Researcher: The target is bacterial Immunity protein 22: MEIVYLIKKKMNKIKIWIGTFEGTNEEFQSYFDEDNNCLFCKDINEEEYDPDFIGIIPLFDRVLDVEFLAKETPLGAKNRTLLVEKCKEMGIYQGNAVFFYSGDTRDIVEGEIFNQLVYVGQYDL

The starting minibinder is: RPYWRDPEGYELYKRARDLAVKILDAHERGEPVELSPEERRLADYLLDNPGAIRGGRYLFPIIALVR

The two are predicted to dock like this:
């Protein structure tokens, strides 16, 4: 089965979390440690997550406009614009952190807080 | 080590991400993507060496569109 065929047959979507994390980058990233009581696993209600399909951006050392955070995602221009609009509708104009995941999760409601970040929905790649 | 814990790996990840986004943007417009020789070399390298970046596998199906 060709990889191009898989893309056409099954378009992947990613779930995105954006916000302001209070703490160090080490603290931010520890949330995803599978060997240390994987907190992300618990929040998505899974025994494990697929580390090949998570996007973790090292914590920025200052708060940035959400437009800059959106550029850290793998979204194309159209869907980046949708992401920024969604964030602003939810009152999120700035932050220092973003992560995203394309694997299996429970249903997650927009606005839920994971690792101090806000779930801002699911977007097409 | 995953790229988010590896500064050198993160630099490579950012190049892969920028390449994938360029490809995705062209694909969404229904246009052929035009890659520089350097971009072509990067795409080929990543597709031939999937372990070069630990993490970021969501980029690879996009990059594969150019093969």
């Amino acid at each position: 089965m060709e990889i191009v065929y898989l893309i056409k047959k099954k378009m992947n979507k990613i779930k995105i979390w954006i916000g302001t994390f209070e703490g160090t980058n080490e603290e931010f990233q520890s949330y995803f440690d599978e060997d240390n009581n994987c907190l992300f696993c618990k929040d998505i209600n899974e025994e494990e997550y697929d580390p090949d399909f998570i996007g973790i951006i090292p914590l920025f050392d200052r708060v940035l406009d959400v437009e800059f955070l959106a550029k850290e995602t793998p979204l194309g221009a159209k869907n980046r614009t949708l992401l920024v609009e969604k964030c602003k509708e939810m009152g999120i104009y700035q932050g220092n952190a973003v992560f995203f995941y394309s694997g299996d999760t429970r249903d997650i409601v927009e606005g839920e807080i994971f690792n101090q970040l806000v779930y801002v929905g699911q977007y097409d790649l | 080590r995953p790229y988010w814990r590896d500064p050198e790996g993160y630099e490579l990840y950012k190049r892969a991400r920028d390449l994938a986004v360029k490809i995705l943007d062209a694909h969404e417009r229904g246009e052929p993507v035009e890659l520089s020789p350097e971009e072509r070399r990067l795409a080929d390298y990543l597709l031939d060496n999937p372990g070069a970046i630990r993490g970021g596998r969501y980029l690879f199906p996009i990059i594969a569109l150019v093969r």

Modeller: All structures and binding outcomes here are computed, not measured.

Researcher: What does E28D do? Binder Glu28, in helix 1, grazes target Gly76, Lys78, Asn79 and Leu125.

Modeller: It is predicted to improve binding and becomes the current lead. Asp28 makes no lasting contact, so the contacts don't explain the gain.

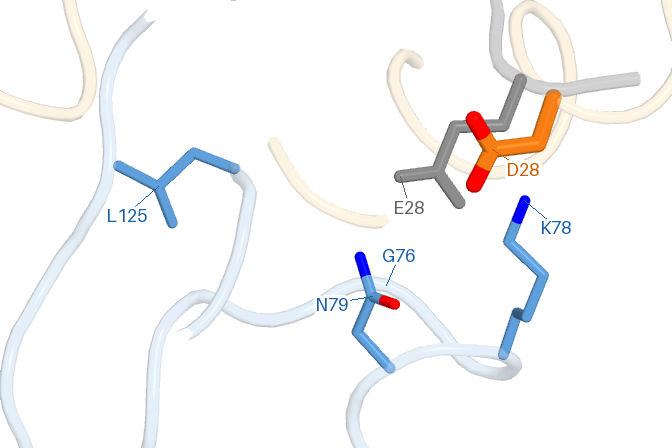
E28D near target Gly76, Lys78, Asn79 and Leu125, with the old side chain gray, the new orange and target residues blue. Each close-up shows one of several predicted models, with close polar atoms joined by dashes; the discussion ignores those that don't recur across predictions.

Researcher: And D28A+L47F+I62R, one in each helix? None of the old residues holds a target contact.

Modeller: The calculation disfavors it. Arg62 gains a backbone hydrogen bond with target Lys8 and meets Met11 and Leu125, but no single replacement can be blamed.

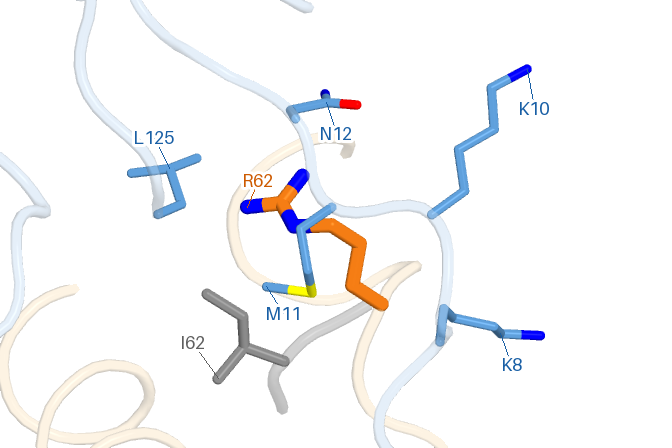
I62R near target Lys8, Met11 and Leu125, with the old binder laid onto the new pose.

Researcher: What about V21Y+D25N+P61D? Val21 touches target Pro74, Asp25 hydrogen-bonds to target Ala77's backbone, and Pro61 has no stable contact.

Modeller: It is expected to reduce affinity sharply. No reliable binding arrangement emerges, leaving the cause unclear.

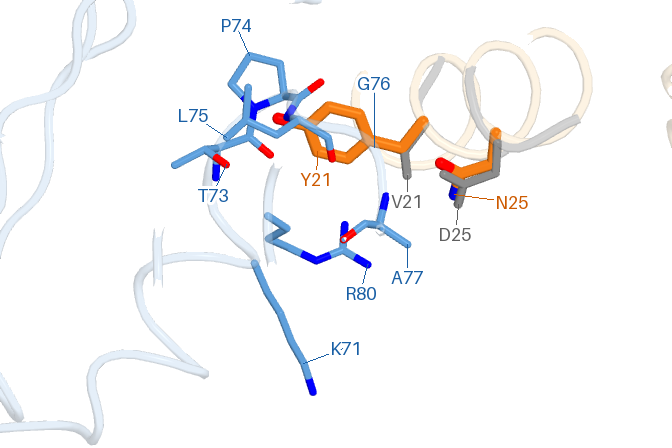
V21Y+D25N laid onto the earlier pose, near target Pro74 and Ala77.

Researcher: His27, in helix 1, has no regular partner on the target. How does H27M fare?

Modeller: It greatly outperforms the current lead in silico and replaces it. Met27 lies against target Lys8, while binder Ile23 gains target Leu6 and binder Pro32 gains target Ile3 and Tyr5. Flexible methionine may suit lysine's hydrocarbon stem, helping seat the target's N-terminal segment.

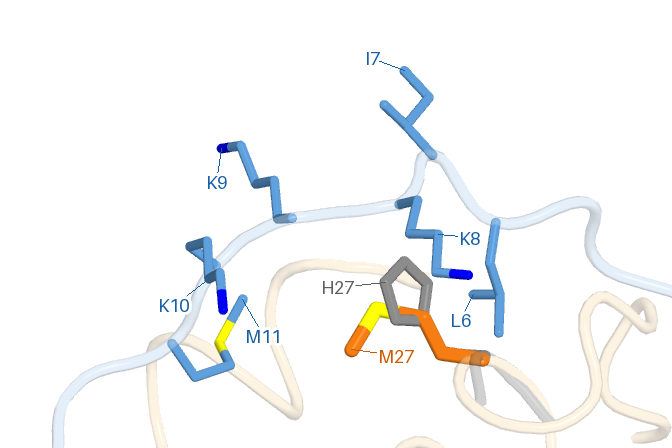
H27M beside target residues Leu6 through Met11.

Researcher: What happens with L59R, where helix 3 brushes target Pro74?

Modeller: Binding is predicted to weaken greatly. The binder shifts and loses contacts with target Leu6, Lys8 and Leu125, while Arg59 only skims Asp52, Ile54, Gly55 and Phe100. Charge probably fits this largely nonpolar patch poorly.

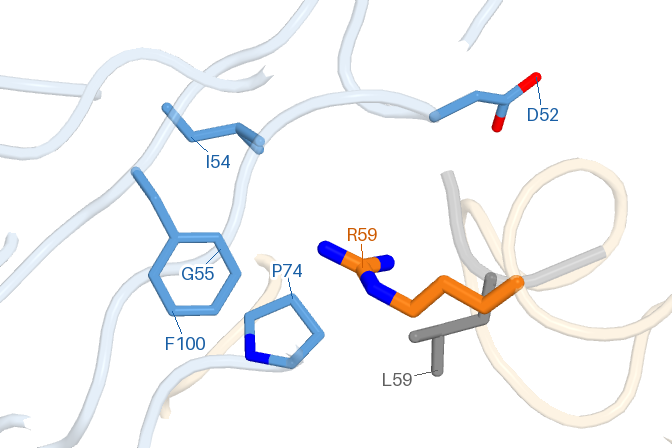
L59R among target Asp52, Ile54, Pro74 and Phe100.

Researcher: And L65A? Leu65, also in helix 3, rests on target Lys9 and Met11.

Modeller: That is predicted to impair binding. Alanine seems too short to reach them, and packing on target Ile3, Tyr5 and Leu6 also suffers.

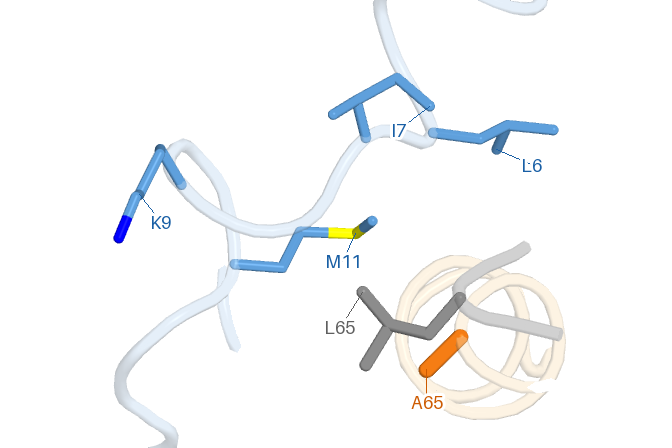
L65A near target Lys9 and Met11.

Researcher: Consider A26L+R57I+L65K. Ala26 grazes target Leu6, Arg57 contacts target Asp52 and Phe53, and Leu65 sits as before.

Modeller: This variant is strongly disfavored by the calculation. Ile57 keeps the packing but loses a backbone hydrogen bond to target Asp52, and neither Leu26 nor Lys65 engages. Target Lys9 might repel Lys65, though the effects can't be separated.

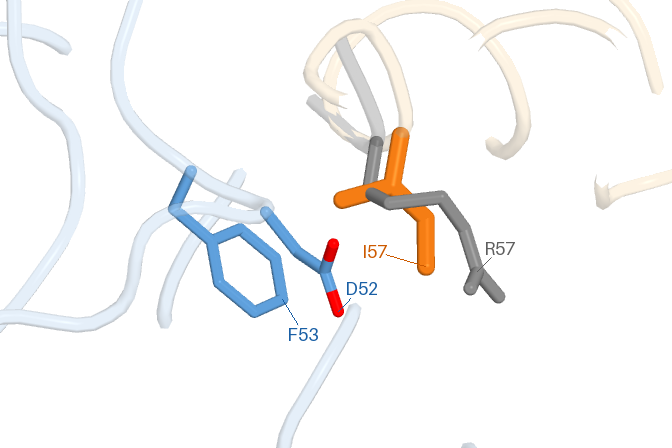
R57I beside target Asp52 and Phe53.

Researcher: What of Y3W+G56M+R57K? Loop residue Tyr3 touches target Ile56 and hydrogen-bonds to its backbone; Gly56 and Arg57 make backbone bonds with target Asp52.

Modeller: It is expected to enhance affinity and becomes the current lead. The Asp52 bonds persist, and Lys57 adds a salt bridge there. Trp3 covers target Gly55, Ile56, Ile57 and Phe100, and binder Tyr10 and Tyr13 also reach Ile57. The larger ring plausibly suits this hydrophobic patch, but its contribution isn't isolated.

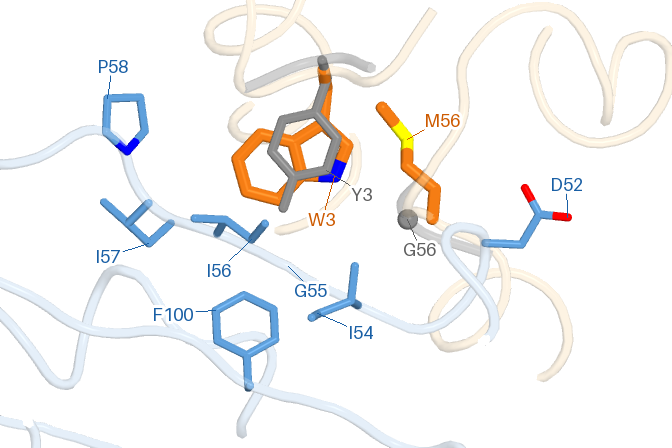
Y3W+G56M with target Asp52, Ile56, Ile57 and Phe100.

Researcher: Lys57 now pairs with target Asp52 and touches Phe53. What does reverting it, K57R, do?

Modeller: Predicted binding is essentially unchanged, so Lys57 stays. Arginine makes the same contacts, salt bridge included, suggesting the previous gain came from Trp3, Met56 or both.

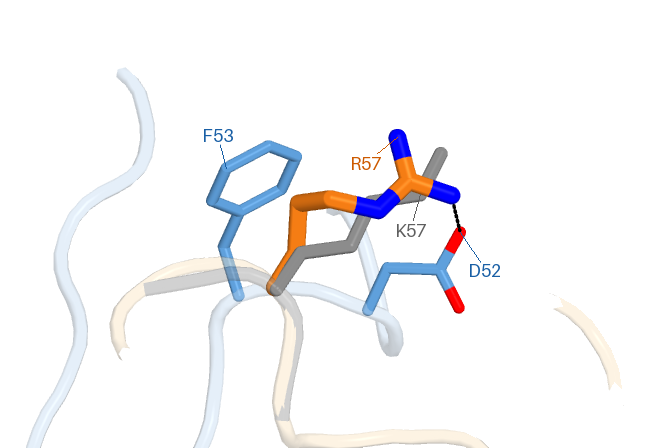
K57R beside target Asp52 and Phe53.

Researcher: And V33E? Val33, in the binder's strand, pairs backbones with target Val4 and touches Leu6.

Modeller: It underperforms badly in silico. Glu33 holds neither contact, and the binder moves. A charge beside these hydrophobic residues probably disrupts strand pairing.

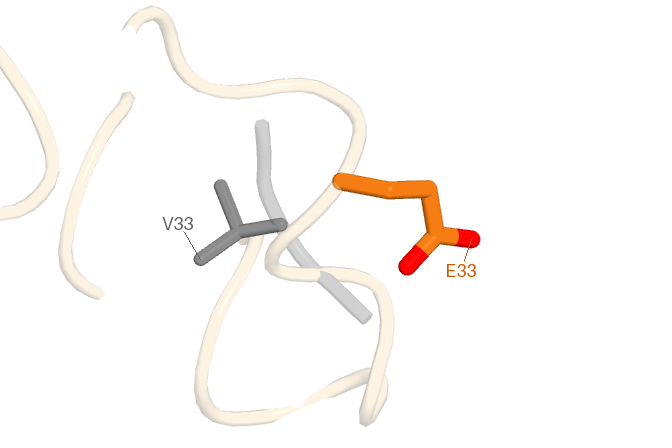
V33E with the old binder laid onto the new pose and no target residue close enough to draw.

Researcher: Does V33F, at that same Val4 and Leu6 site, change anything?

Modeller: Expected affinity is about level, and Val33 stays. Phe33 preserves the backbone bond and packs against both target residues, so nonpolar character seems to matter more than size.

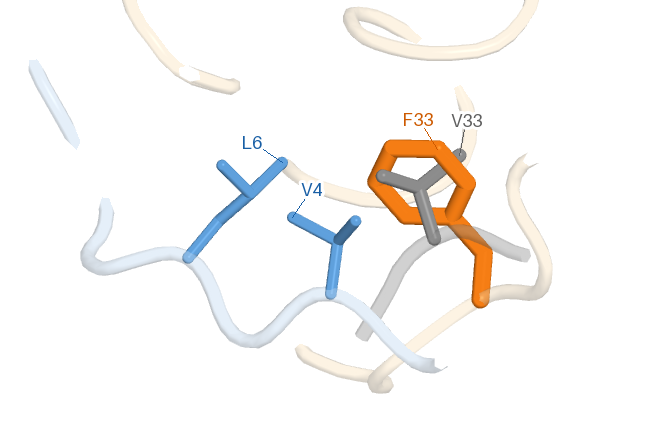
V33F beside target Val4 and Leu6.

Researcher: How about R17V in helix 1? Arg17 salt-bridges target Glu72, bonds to the Lys71 and Glu72 backbones, and touches Thr73 and Pro74.

Modeller: It is predicted to weaken binding. Val17 retains only target Pro74, and losing arginine's charge and hydrogen bonds is the likely cost.

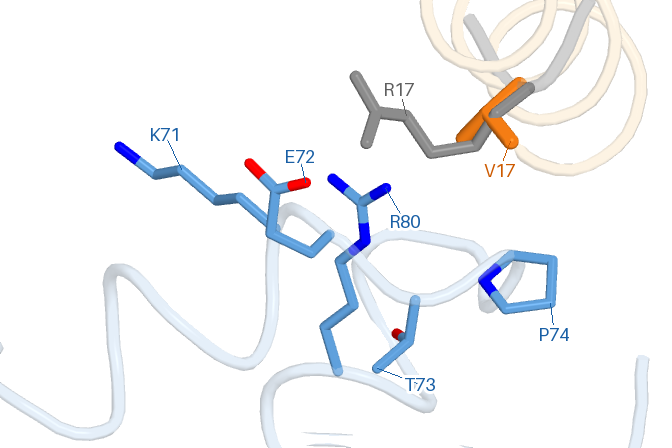
R17V near target Lys71, Glu72, Thr73 and Pro74.

Researcher: And I23F+L35R+S36L? Ile23 touches target Leu6, Leu35 pairs backbones with target Glu2 and touches Val4, and Ser36 grazes target Met1.

Modeller: The variant underperforms in silico. None of the new residues keeps a contact. Lost strand pairing may contribute, but no replacement is singled out.

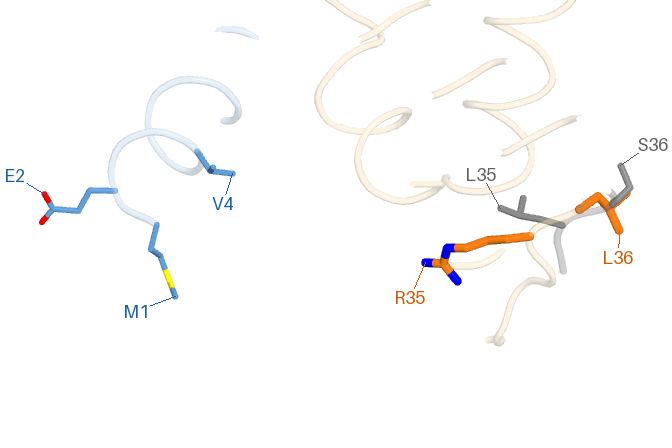
L35R+S36L near target Met1, Glu2 and Val4.

Researcher: What if Leu35, against target Glu2 and Val4, changes alone, as L35M?

Modeller: The calculation finds little difference, so Leu35 stays. Methionine packs against Glu2 instead of Val4 and keeps the backbone bond, which may be what counts.

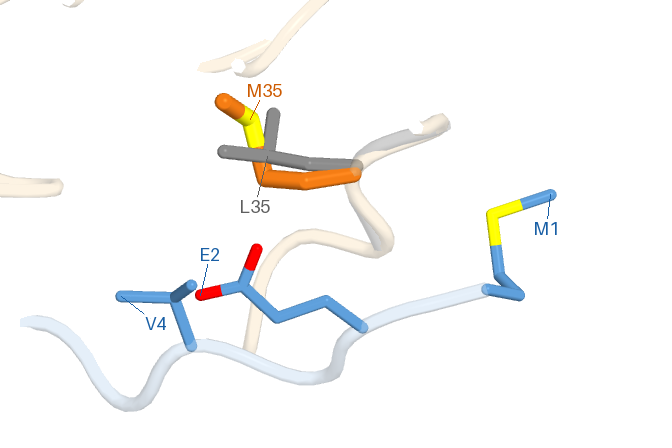
L35M near target Met1, Glu2 and Val4.

Researcher: Val21 now only skims target Pro74, Leu75, Gly76 and Arg80. What does V21F do?

Modeller: It is predicted to impair binding severely. Phe21 packs against those residues, but binder Arg17, Ile23 and Leu24 lose target Thr73, Leu6 and Gly76, respectively. The ring may prop helix 1 out of place.

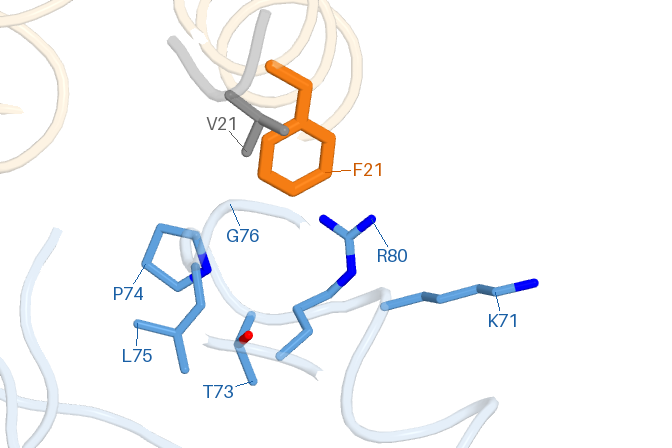
V21F with target Pro74, Leu75, Gly76 and Arg80.

Researcher: And R40I? Arg40, in helix 2, salt-bridges target Glu2.

Modeller: Predicted affinity barely moves, and Arg40 stays. Ile40 still touches Glu2, so that salt bridge appears dispensable.

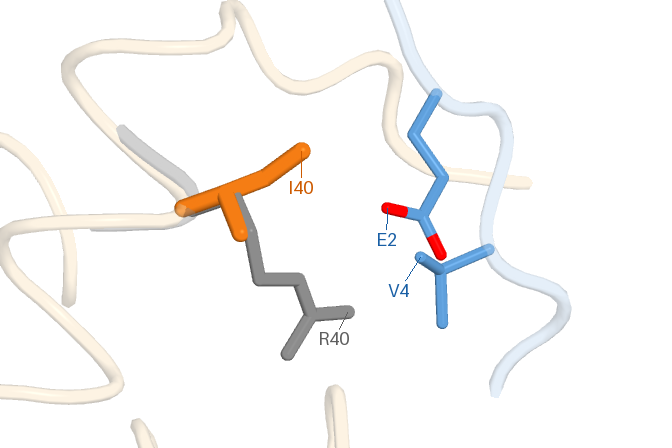
R40I near target Glu2 and Val4.

Researcher: What about L65E, with Leu65 now resting on target Lys9?

Modeller: It performs comparably in silico and isn't carried forward. Glu65 reaches target Lys9 and Met11 and salt-bridges Lys9. Unlike alanine or lysine, it may offer both sufficient length and compatible charge.

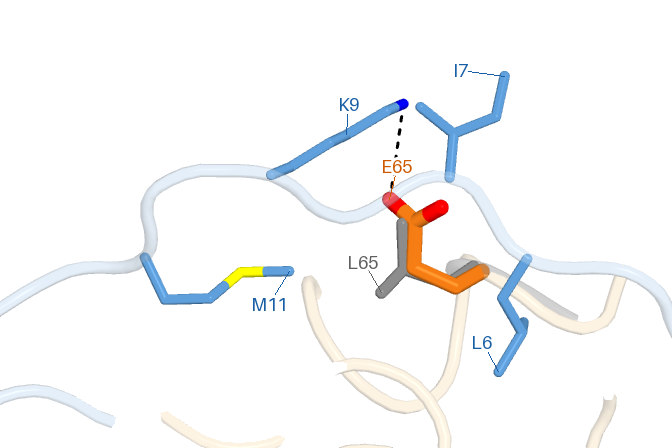
L65E near target Lys9 and Met11.

Researcher: Which design is best overall?

Modeller: The current lead, Y3W+H27M+E28D+G56M+R57K, which is predicted to bind far more strongly than the starting design: RPWWRDPEGYELYKRARDLAVKILDAMDRGEPVELSPEERRLADYLLDNPGAIRGMKYLFPIIALVR

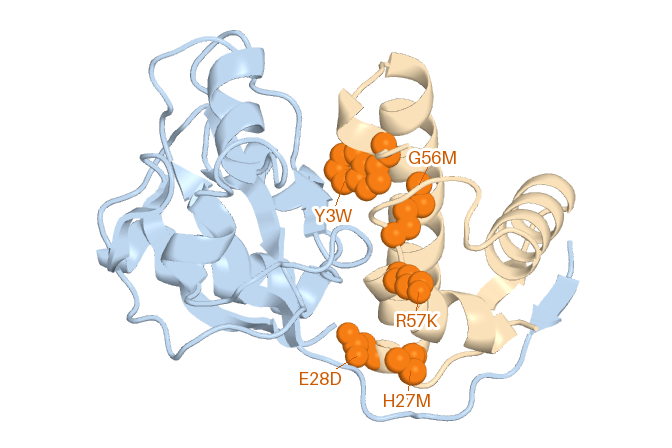
The final complex, with the target pale blue, the binder pale orange and changed side chains as orange spheres.

Researcher: What does this target want from a binder?

Modeller: The predictions favor nonpolar packing along the target's N-terminal segment. Binder Met27 against target Lys8 is the clearest gain, while hydrophobic residues at binder positions 33 and 35 pair backbones with target Val4 and Glu2.

Elsewhere, the favored design sets aromatic Trp3, Tyr10, Tyr13 and Tyr58 around the target's Phe53, Ile57 and Phe100 surface. Binder position 17 prefers arginine for target Glu72, and 57 takes lysine or arginine for target Asp52. Position 65 accepts leucine or glutamate beside target Lys9, and 28 prefers aspartate to glutamate.

The calculations argue against glutamate at binder position 33, arginine at 59, a bulky ring at 21, and short side chains at 17 or 65. New contacts at one position may not repay those lost elsewhere.